# Mutating a nanobody against a Sesamum BTB/POZ protein

The target is a BTB/POZ domain-containing protein from Sesamum.

Target sequence: MQSSTESDNNTCRIELRRTGIAAGVPVQRKSSQRKVEKHVYSLSIAADKYEIPFLQKFCEHHMLGSLNSSNALDVLEISDTCSNQSLKETALNFIVRNMEDIVFSARFDAFALKNPHLTVQITRASFMDIRNRRAGV

Starting nanobody, numbered sequentially along its chain: QVQLVESGGGLVQAGGSLRLSCAASGYTDDILVIGWYRQAPGKERELVAGIFIIYDYTYYADSVKGRFTISRDNAKNTVYLQMNSLKPEDTAVYYCAALEDEPVPKLYWGQGTQVTVSS

Here is the predicted structure of the unmutated complex.
Amino acid sequence: MQSSTESDNNTCRIELRRTGIAAGVPVQRKSSQRKVEKHVYSLSIAADKYEIPFLQKFCEHHMLGSLNSSNALDVLEISDTCSNQSLKETALNFIVRNMEDIVFSARFDAFALKNPHLTVQITRASFMDIRNRRAGV
Amino acid sequence: QVQLVESGGGLVQAGGSLRLSCAASGYTDDILVIGWYRQAPGKERELVAGIFIIYDYTYYADSVKGRFTISRDNAKNTVYLQMNSLKPEDTAVYYCAALEDEPVPKLYWGQGTQVTVSS
Repeated sequence: MQSSTESDNNTCRIELRRTGIAAGVPVQRKSSQRKVEKHVYSLSIAADKYEIPFLQKFCEHHMLGSLNSSNALDVLEISDTCSNQSLKETALNFIVRNMEDIVFSARFDAFALKNPHLTVQITRASFMDIRNRRAGV
Repeated sequence: QVQLVESGGGLVQAGGSLRLSCAASGYTDDILVIGWYRQAPGKERELVAGIFIIYDYTYYADSVKGRFTISRDNAKNTVYLQMNSLKPEDTAVYYCAALEDEPVPKLYWGQGTQVTVSS
């Protein structure tokens, strides 16, 4: 279940870094990068909700650059929530090309229960890929 | 809770400069992005500049590129907007906004600071 509801306003401290011209990066850069990676999906939803274009673009590029068999279903969900057709097509193609690793995972069972519409889309995309390969495309 | 306080607004002649400050206080650890918005009378609020706190990534609206610079002070939870070569069309209330991302994304707004650029 995707948590999109408001929760407590509990926060963790983020060290402000000097930016703009210099990449002056404090010793805590790896921790800050991990926090972004941990929250990229909720950040994507926020960027869509609040219409923050540079953040939308940052999140999209991050998800495209880090796409793999363990996160492809999450990226597909986010693309649907944010109505990002380009990201959705990329995630679908990745899933179809990595079908065995993804659909035999326990993650897929939970995904299919939560997202029957997206499961239909994956199934149709898989079939079209098979037909294209048989036609020599 | 996060509180944002803007300062540095005022009246300036065209071609002049101002530096806006946005001081963040409270529990600021989950702030990932700070931006400056402006709203001229009768217009919608528009994003002018933004800074992604954990990367050296900055954004500027086309109307302010080359004239405005967003920056931050690591020793203080403060973000600045240096506004150079100001034009009458830059006249607006400028708002600082911060995006917090735990556990549900929340956007916080300051109360705004008036910038008036006279001909």

All structures and binding outcomes here are computational estimates, and none has been measured.

## F52L/I54E/D101L

For the F52L/I54E/D101L variant, we'd expect binding to be far stronger than the starting design's. In the binder's CDR3, D101 rests on target H39 and hydrogen-bonds to S42; leucine packs against both and reaches L43, suggesting that this helix suits a nonpolar partner. In CDR2, E54 trades packing on target V36 for a salt bridge to K35, while L52 keeps target F58 but lets go of L43. The pose shifts, and no single mutation can take the credit. All three carry forward as the running best.

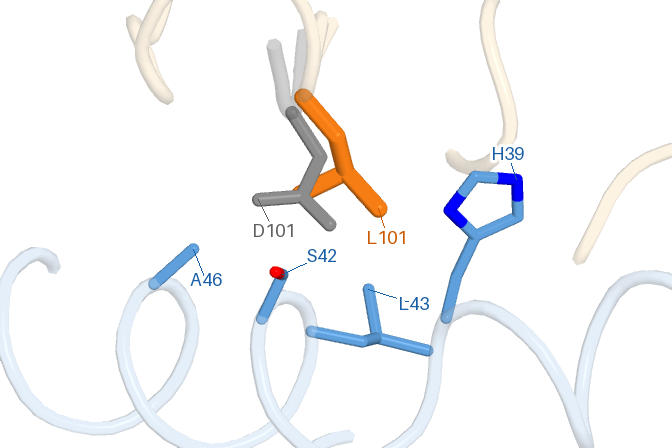
D101L near target H39, S42, L43 and A46, with the old binder laid onto the new pose (old side chain gray, new orange, target blue). Each close-up shows one of several predicted models, with close polar atoms joined by dashes; the text counts only contacts that most of the models share.

## D30S

If D30S is tested, it should come out level with the running best. Binder D30 in CDR1 forms a salt bridge with target K35, whereas serine makes no lasting contact. The bridge appears dispensable here, and the running best is unchanged.

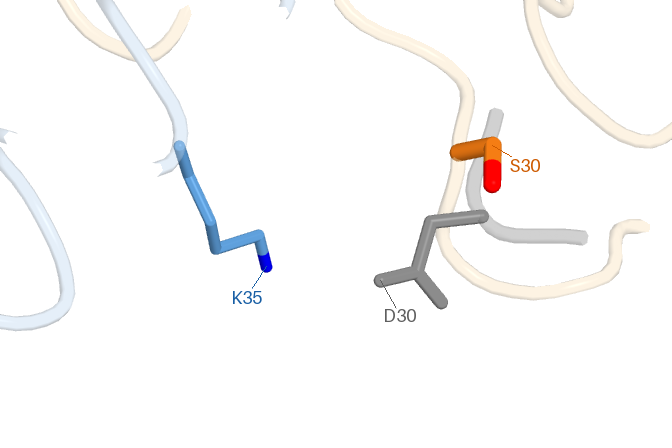
D30S beside target K35.

## D56G

Where D56G is made, the binder's predicted affinity is preserved. Neither aspartate nor glycine at this CDR2 position engages the target steadily, which may explain the tolerance despite a shifted pose. D56 stays.

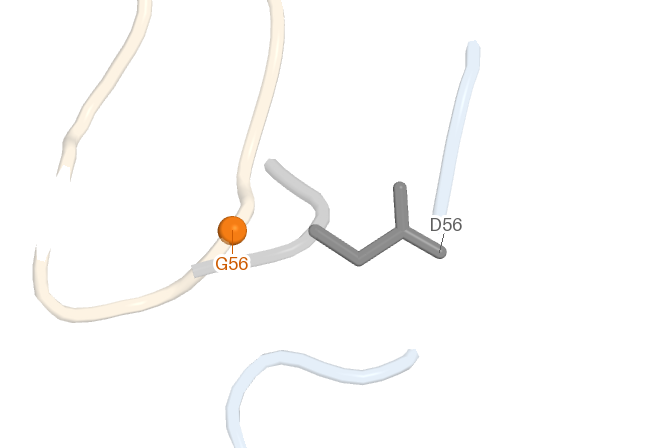
D56G, with the old binder overlaid on the new pose and no target residue nearby.

## Y59H/L101I/E102F

We'd expect Y59H/L101I/E102F to bind on par with the running best. Histidine keeps tyrosine's contact with target F54. Isoleucine holds target S42 and L43 but loses H39, while phenylalanine covers H39 and S42, where glutamate only grazed H39. Packing seems redistributed for no net gain, and the candidate is set aside.

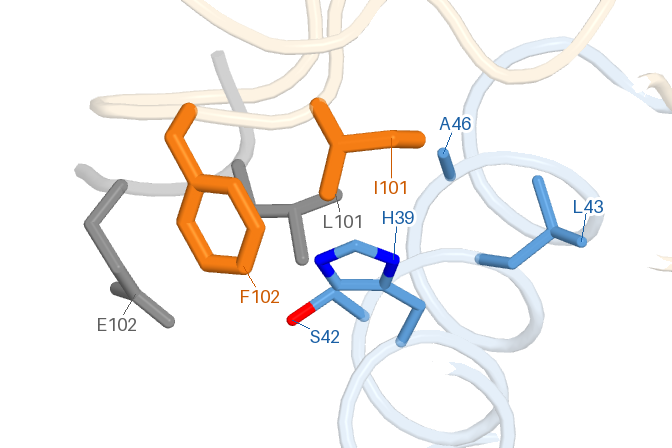
L101I/E102F with target H39, S42, L43 and A46.

## Y57I

If Y57I is tested, it should come out ahead of the running best. Binder Y57 in CDR2 touches target C12, F54 and F58; isoleucine keeps only F58. The smaller side chain may let the binder settle differently: its L32 now meets target L43 instead of H39, its V33 reaches target F54, and its E54 hydrogen-bonds to target S32, although its L99 leaves target A46. Y57I carries forward.

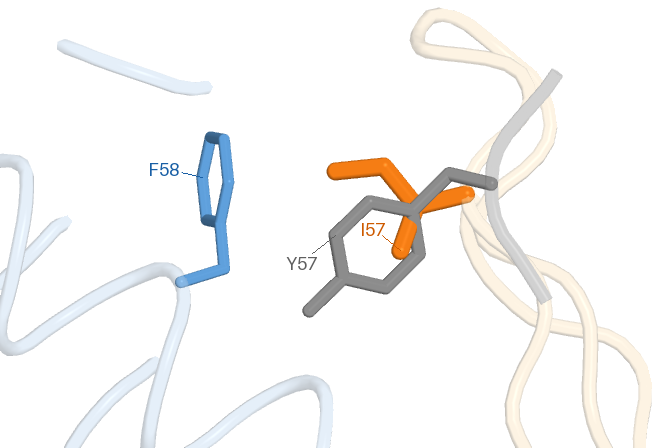
Y57I beside target F58, with the old binder overlaid on the new pose.

## L52G/Y55R

Where L52G/Y55R is made, modelled affinity falls below the running best's. Both original CDR2 residues lie against target F58, and Y55 also packs on target Q33 and hydrogen-bonds to its backbone. Glycine has no side chain to pack, and arginine only brushes target L16 and R17. Uncovering F58 is a plausible cause, and neither mutation is kept.

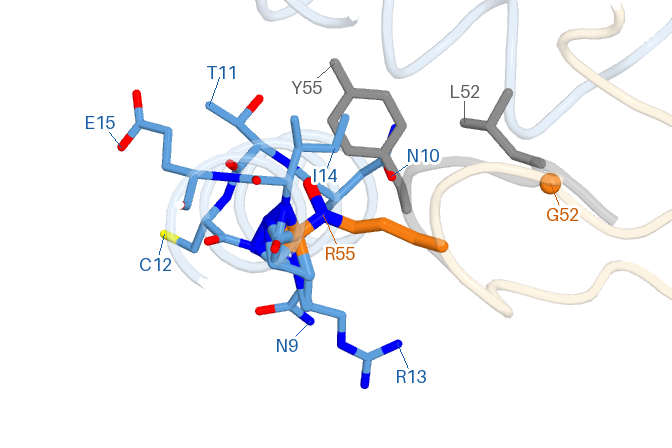
L52G/Y55R with target N9 through E15, the old binder overlaid on the new pose.

## L32I/I53L

For L32I/I53L, we'd expect stronger binding than the running best's. The local contacts don't explain why: binder residue 32 touches target V36 and L43 either way, and residue 53 has no steady partner. The benefit may lie in the shifted pose, where binder D29 and E54 gain backbone hydrogen bonds to target K35 and R34, respectively, and framework L47 reaches target P53. Hydrogen bonds to target S32 and H39 are lost. Both mutations carry forward.

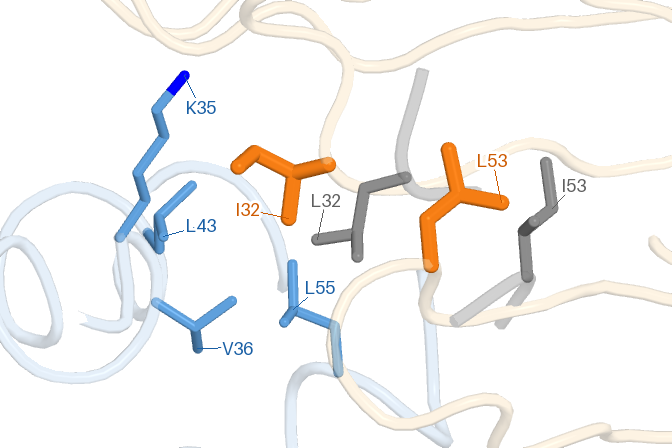
L32I/I53L with target K35, V36, L43 and L55.

## L99D

If L99D is tested, it should come out far behind the running best. Binder L99 in CDR3 nestles against target A46 and Y50. The aspartate variant cannot be placed reliably, so its contacts are unknown, but burying a charge on this largely nonpolar patch is probably costly. L99 stays.

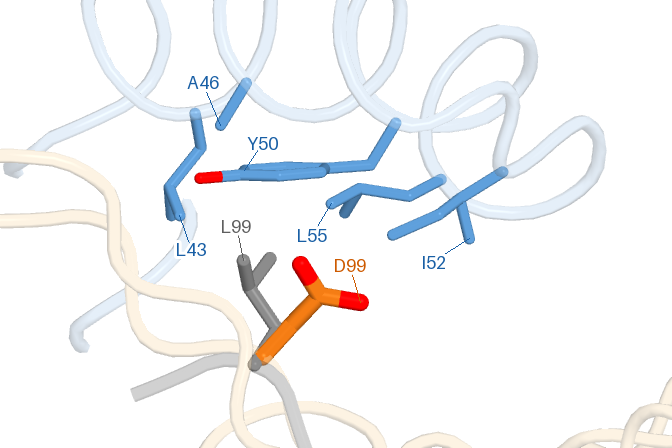
L99D laid onto the earlier pose, with target L43, A46, Y50, I52 and L55.

## I51V/L53T

With I51V/L53T, computed affinity holds steady. Binder residue 51 only skims target F54 in either form, and residue 53 still has no stable contact. These CDR2 side chains seem peripheral, and the candidate is not adopted.

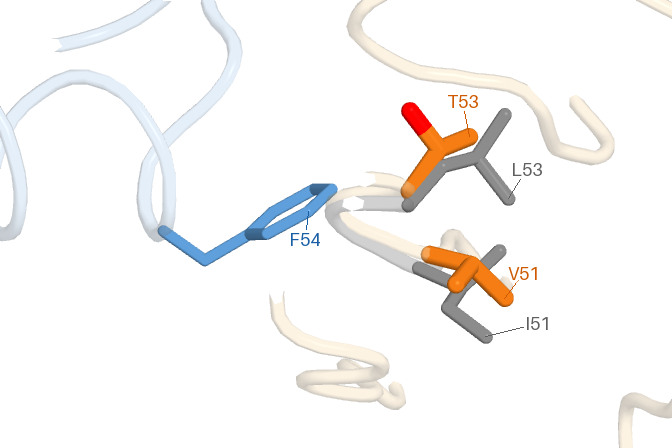
I51V/L53T with target F54.

## D56G/E100A

For D56G/E100A, we'd expect binding on par with the running best's. Neither binder position holds the target before or after, so these acidic groups probably contribute little to the interface. The running best stands.

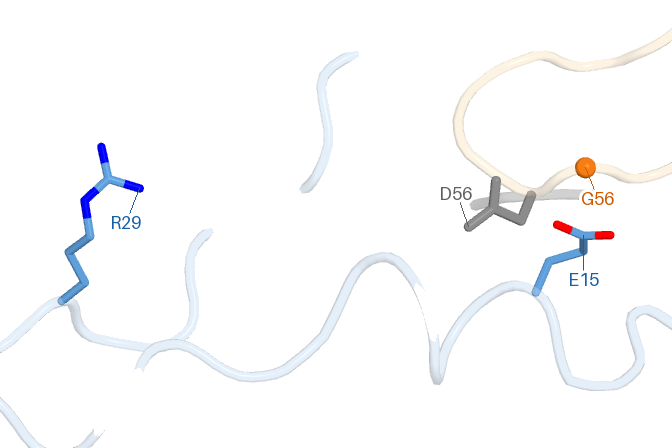
D56G with target E15 and R29.

## D30S/D56G/E100A

If tested, D30S/D56G/E100A should finish level with the running best. Binder residue 30 goes from a salt bridge with target K35 to a glancing touch, while the other two remain unengaged. Shedding three negative charges appears tolerable, but nothing carries forward.

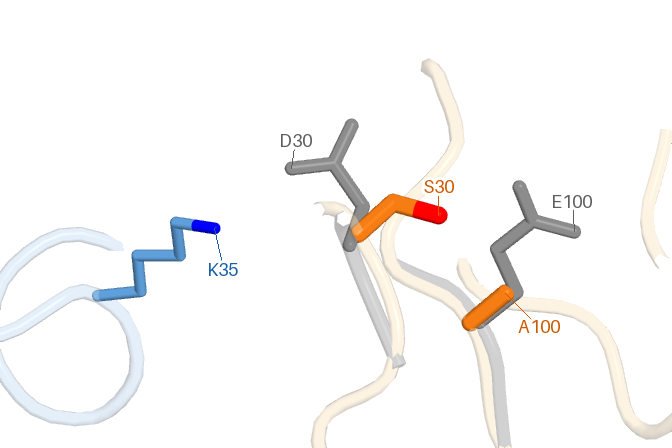
D30S and E100A with target K35.

## D56Y/L99F/P105D

Where D56Y/L99F/P105D is made, predicted affinity drops sharply. Binder F99 keeps target A46 and Y50 and adds L43, I52 and L55, while binder Y56 merely grazes target R18. Replacing CDR3's P105 exchanges packing on target S42, L43 and A46 for a salt bridge to K49 and a backbone hydrogen bond to Y50. New contacts need not mean a better fit: phenylalanine may crowd the site, or the loop may miss proline's rigidity. The candidate is dropped.

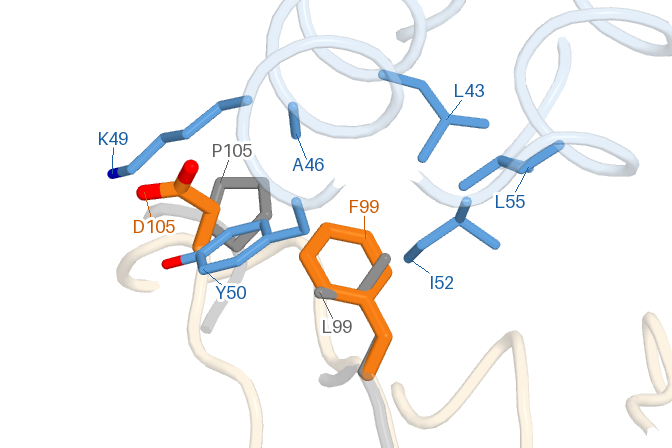
L99F and P105D with target L43, A46, K49, Y50, I52 and L55, the old binder overlaid on the new pose.

## T58I

We'd expect T58I to bind about as well as the running best. Although its CDR2 neighbours touch the target, residue 58 makes no steady contact as threonine or isoleucine, so the added hydrophobicity apparently goes unused. T58 stays.

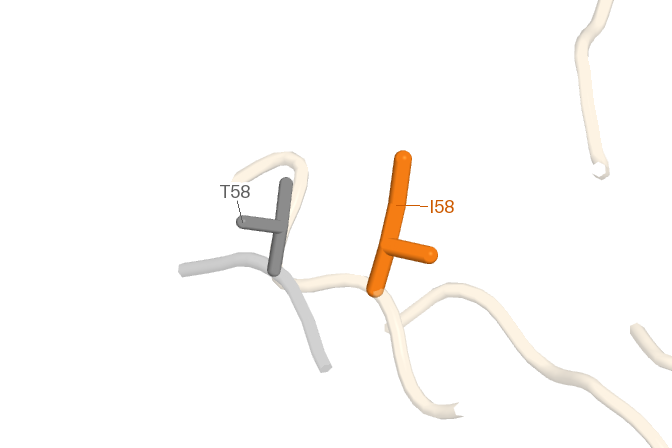
T58I, with no target residue close enough to draw.

## D30S/T58I

If D30S/T58I is tested, it should come out behind the running best. Serine gives up the salt bridge to target K35, and residue 58 remains unengaged. As the pose shifts, binder L47 leaves target P53 and binder L99 leaves target A46. Each mutation is neutral alone, D30S on an earlier design, so small losses may be adding up. The pair is discarded.

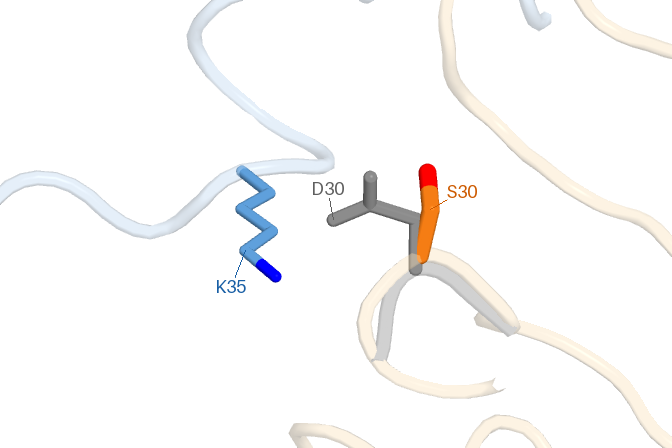
D30S beside target K35, with the old binder overlaid on the new pose.

## I32T/Y59W

Where I32T/Y59W is made, modelled affinity falls steeply. Binder I32 sits against target V36 and L43, whereas the smaller, polar threonine scarcely reaches L43. Tryptophan keeps tyrosine's contact with target F54 but loses P53, and binder V33 and L52 both leave that same F54. Lost nonpolar packing, excess bulk or both could be responsible; neither mutation is kept.

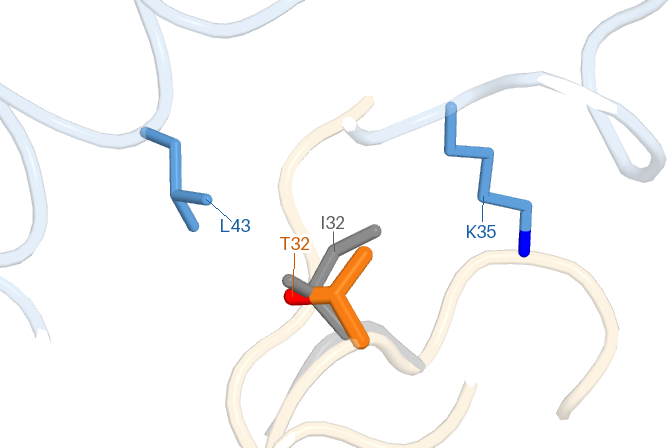
I32T with target K35 and L43, the old binder overlaid on the new pose.

## D30S/E100A

For D30S/E100A, we'd expect binding to match the running best's. The salt bridge to target K35 again dwindles to a faint contact, and binder residue 100 has no steady partner to lose. The bridge seems expendable in this combination too, and the running best stands.

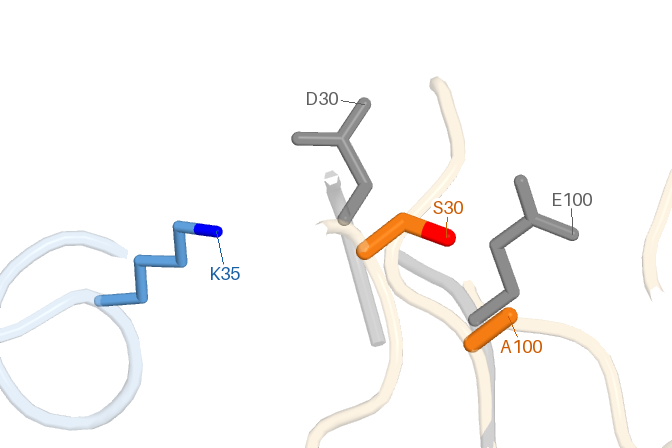
D30S/E100A with target K35.

## G50D/L101R/L107H

If tested, G50D/L101R/L107H should trail the running best by a wide margin. Binder G50 lies just within reach of target F54, L101 covers target H39 and L43, and L107 leans on target Y50. The variant yields no trustworthy pose. Charged or polar groups probably suit these packing sites poorly, though the effects cannot be separated. None carries forward.

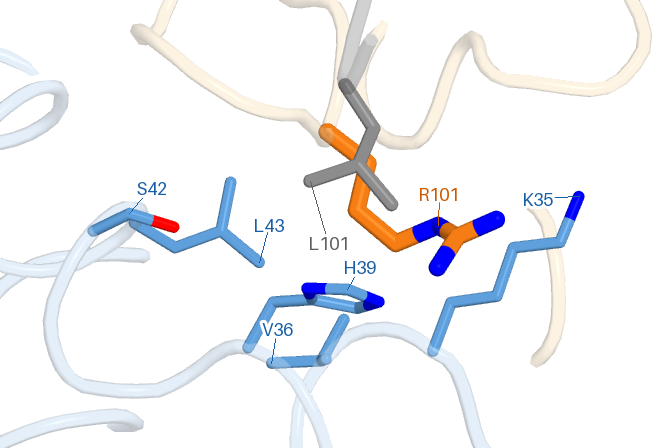
L101R laid onto the earlier pose, with target K35, V36, H39, S42 and L43.

## Y59F

Where Y59F is made, predicted affinity is preserved. Both rings pack against target P53 and F54, suggesting that the hydroxyl is unnecessary. Binder Y55 gains packing on target E37 without evident benefit, and Y59 stays.

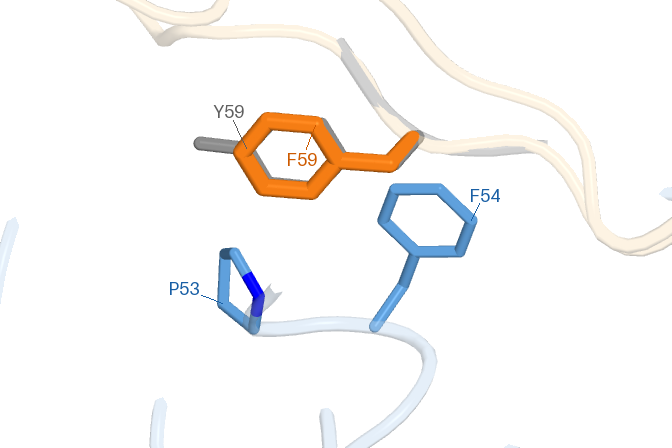
Y59F with target P53 and F54, the old binder overlaid on the new pose.

## The final design and what the target favors

The overall best carries L32I/F52L/I53L/I54E/Y57I/D101L. It has a confidently modelled interface and is predicted to bind far better than the starting nanobody.

Final sequence: QVQLVESGGGLVQAGGSLRLSCAASGYTDDIIVIGWYRQAPGKERELVAGILLEYDITYYADSVKGRFTISRDNAKNTVYLQMNSLKPEDTAVYYCAALELEPVPKLYWGQGTQVTVSS

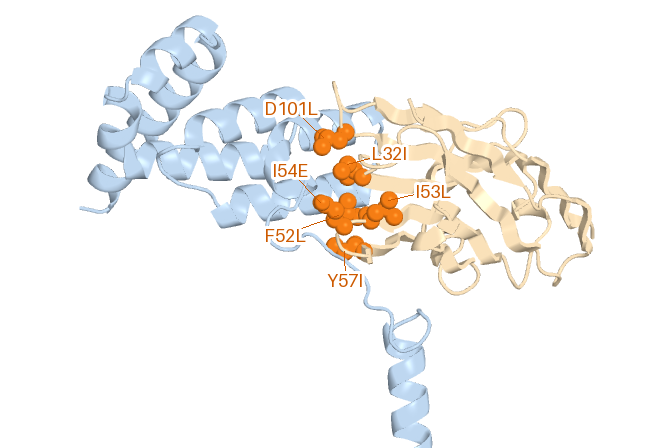
The final complex, with the target pale blue, the binder pale orange and side chains that differ from the start as orange spheres.

The predictions favor a nonpolar CDR3 face along the target helix spanning H39 to Y50, supplied by binder L99, L101, P105 and L107. Over target P53, F54, L55 and F58, they favor aliphatic side chains at binder positions 33, 47, 52 and 57, alongside Y55 and a single aromatic ring at 59. Binder I32 spans target V36 and L43, while binder E54 hydrogen-bonds along target R34 to V36. The salt bridge from binder D30 to target K35 is usually dispensable, and binder positions 51, 53, 56, 58 and 100 generally tolerate the modest changes tried.

The clearest thing to avoid is aspartate at binder position 99. With less certainty, because the mutations come in groups, the predictions also disfavor charged or polar replacements at 32, 50, 101, 105 and 107, removing the packing at 52 and 55, extra bulk at 59 or 99, and pairing D30S with T58I.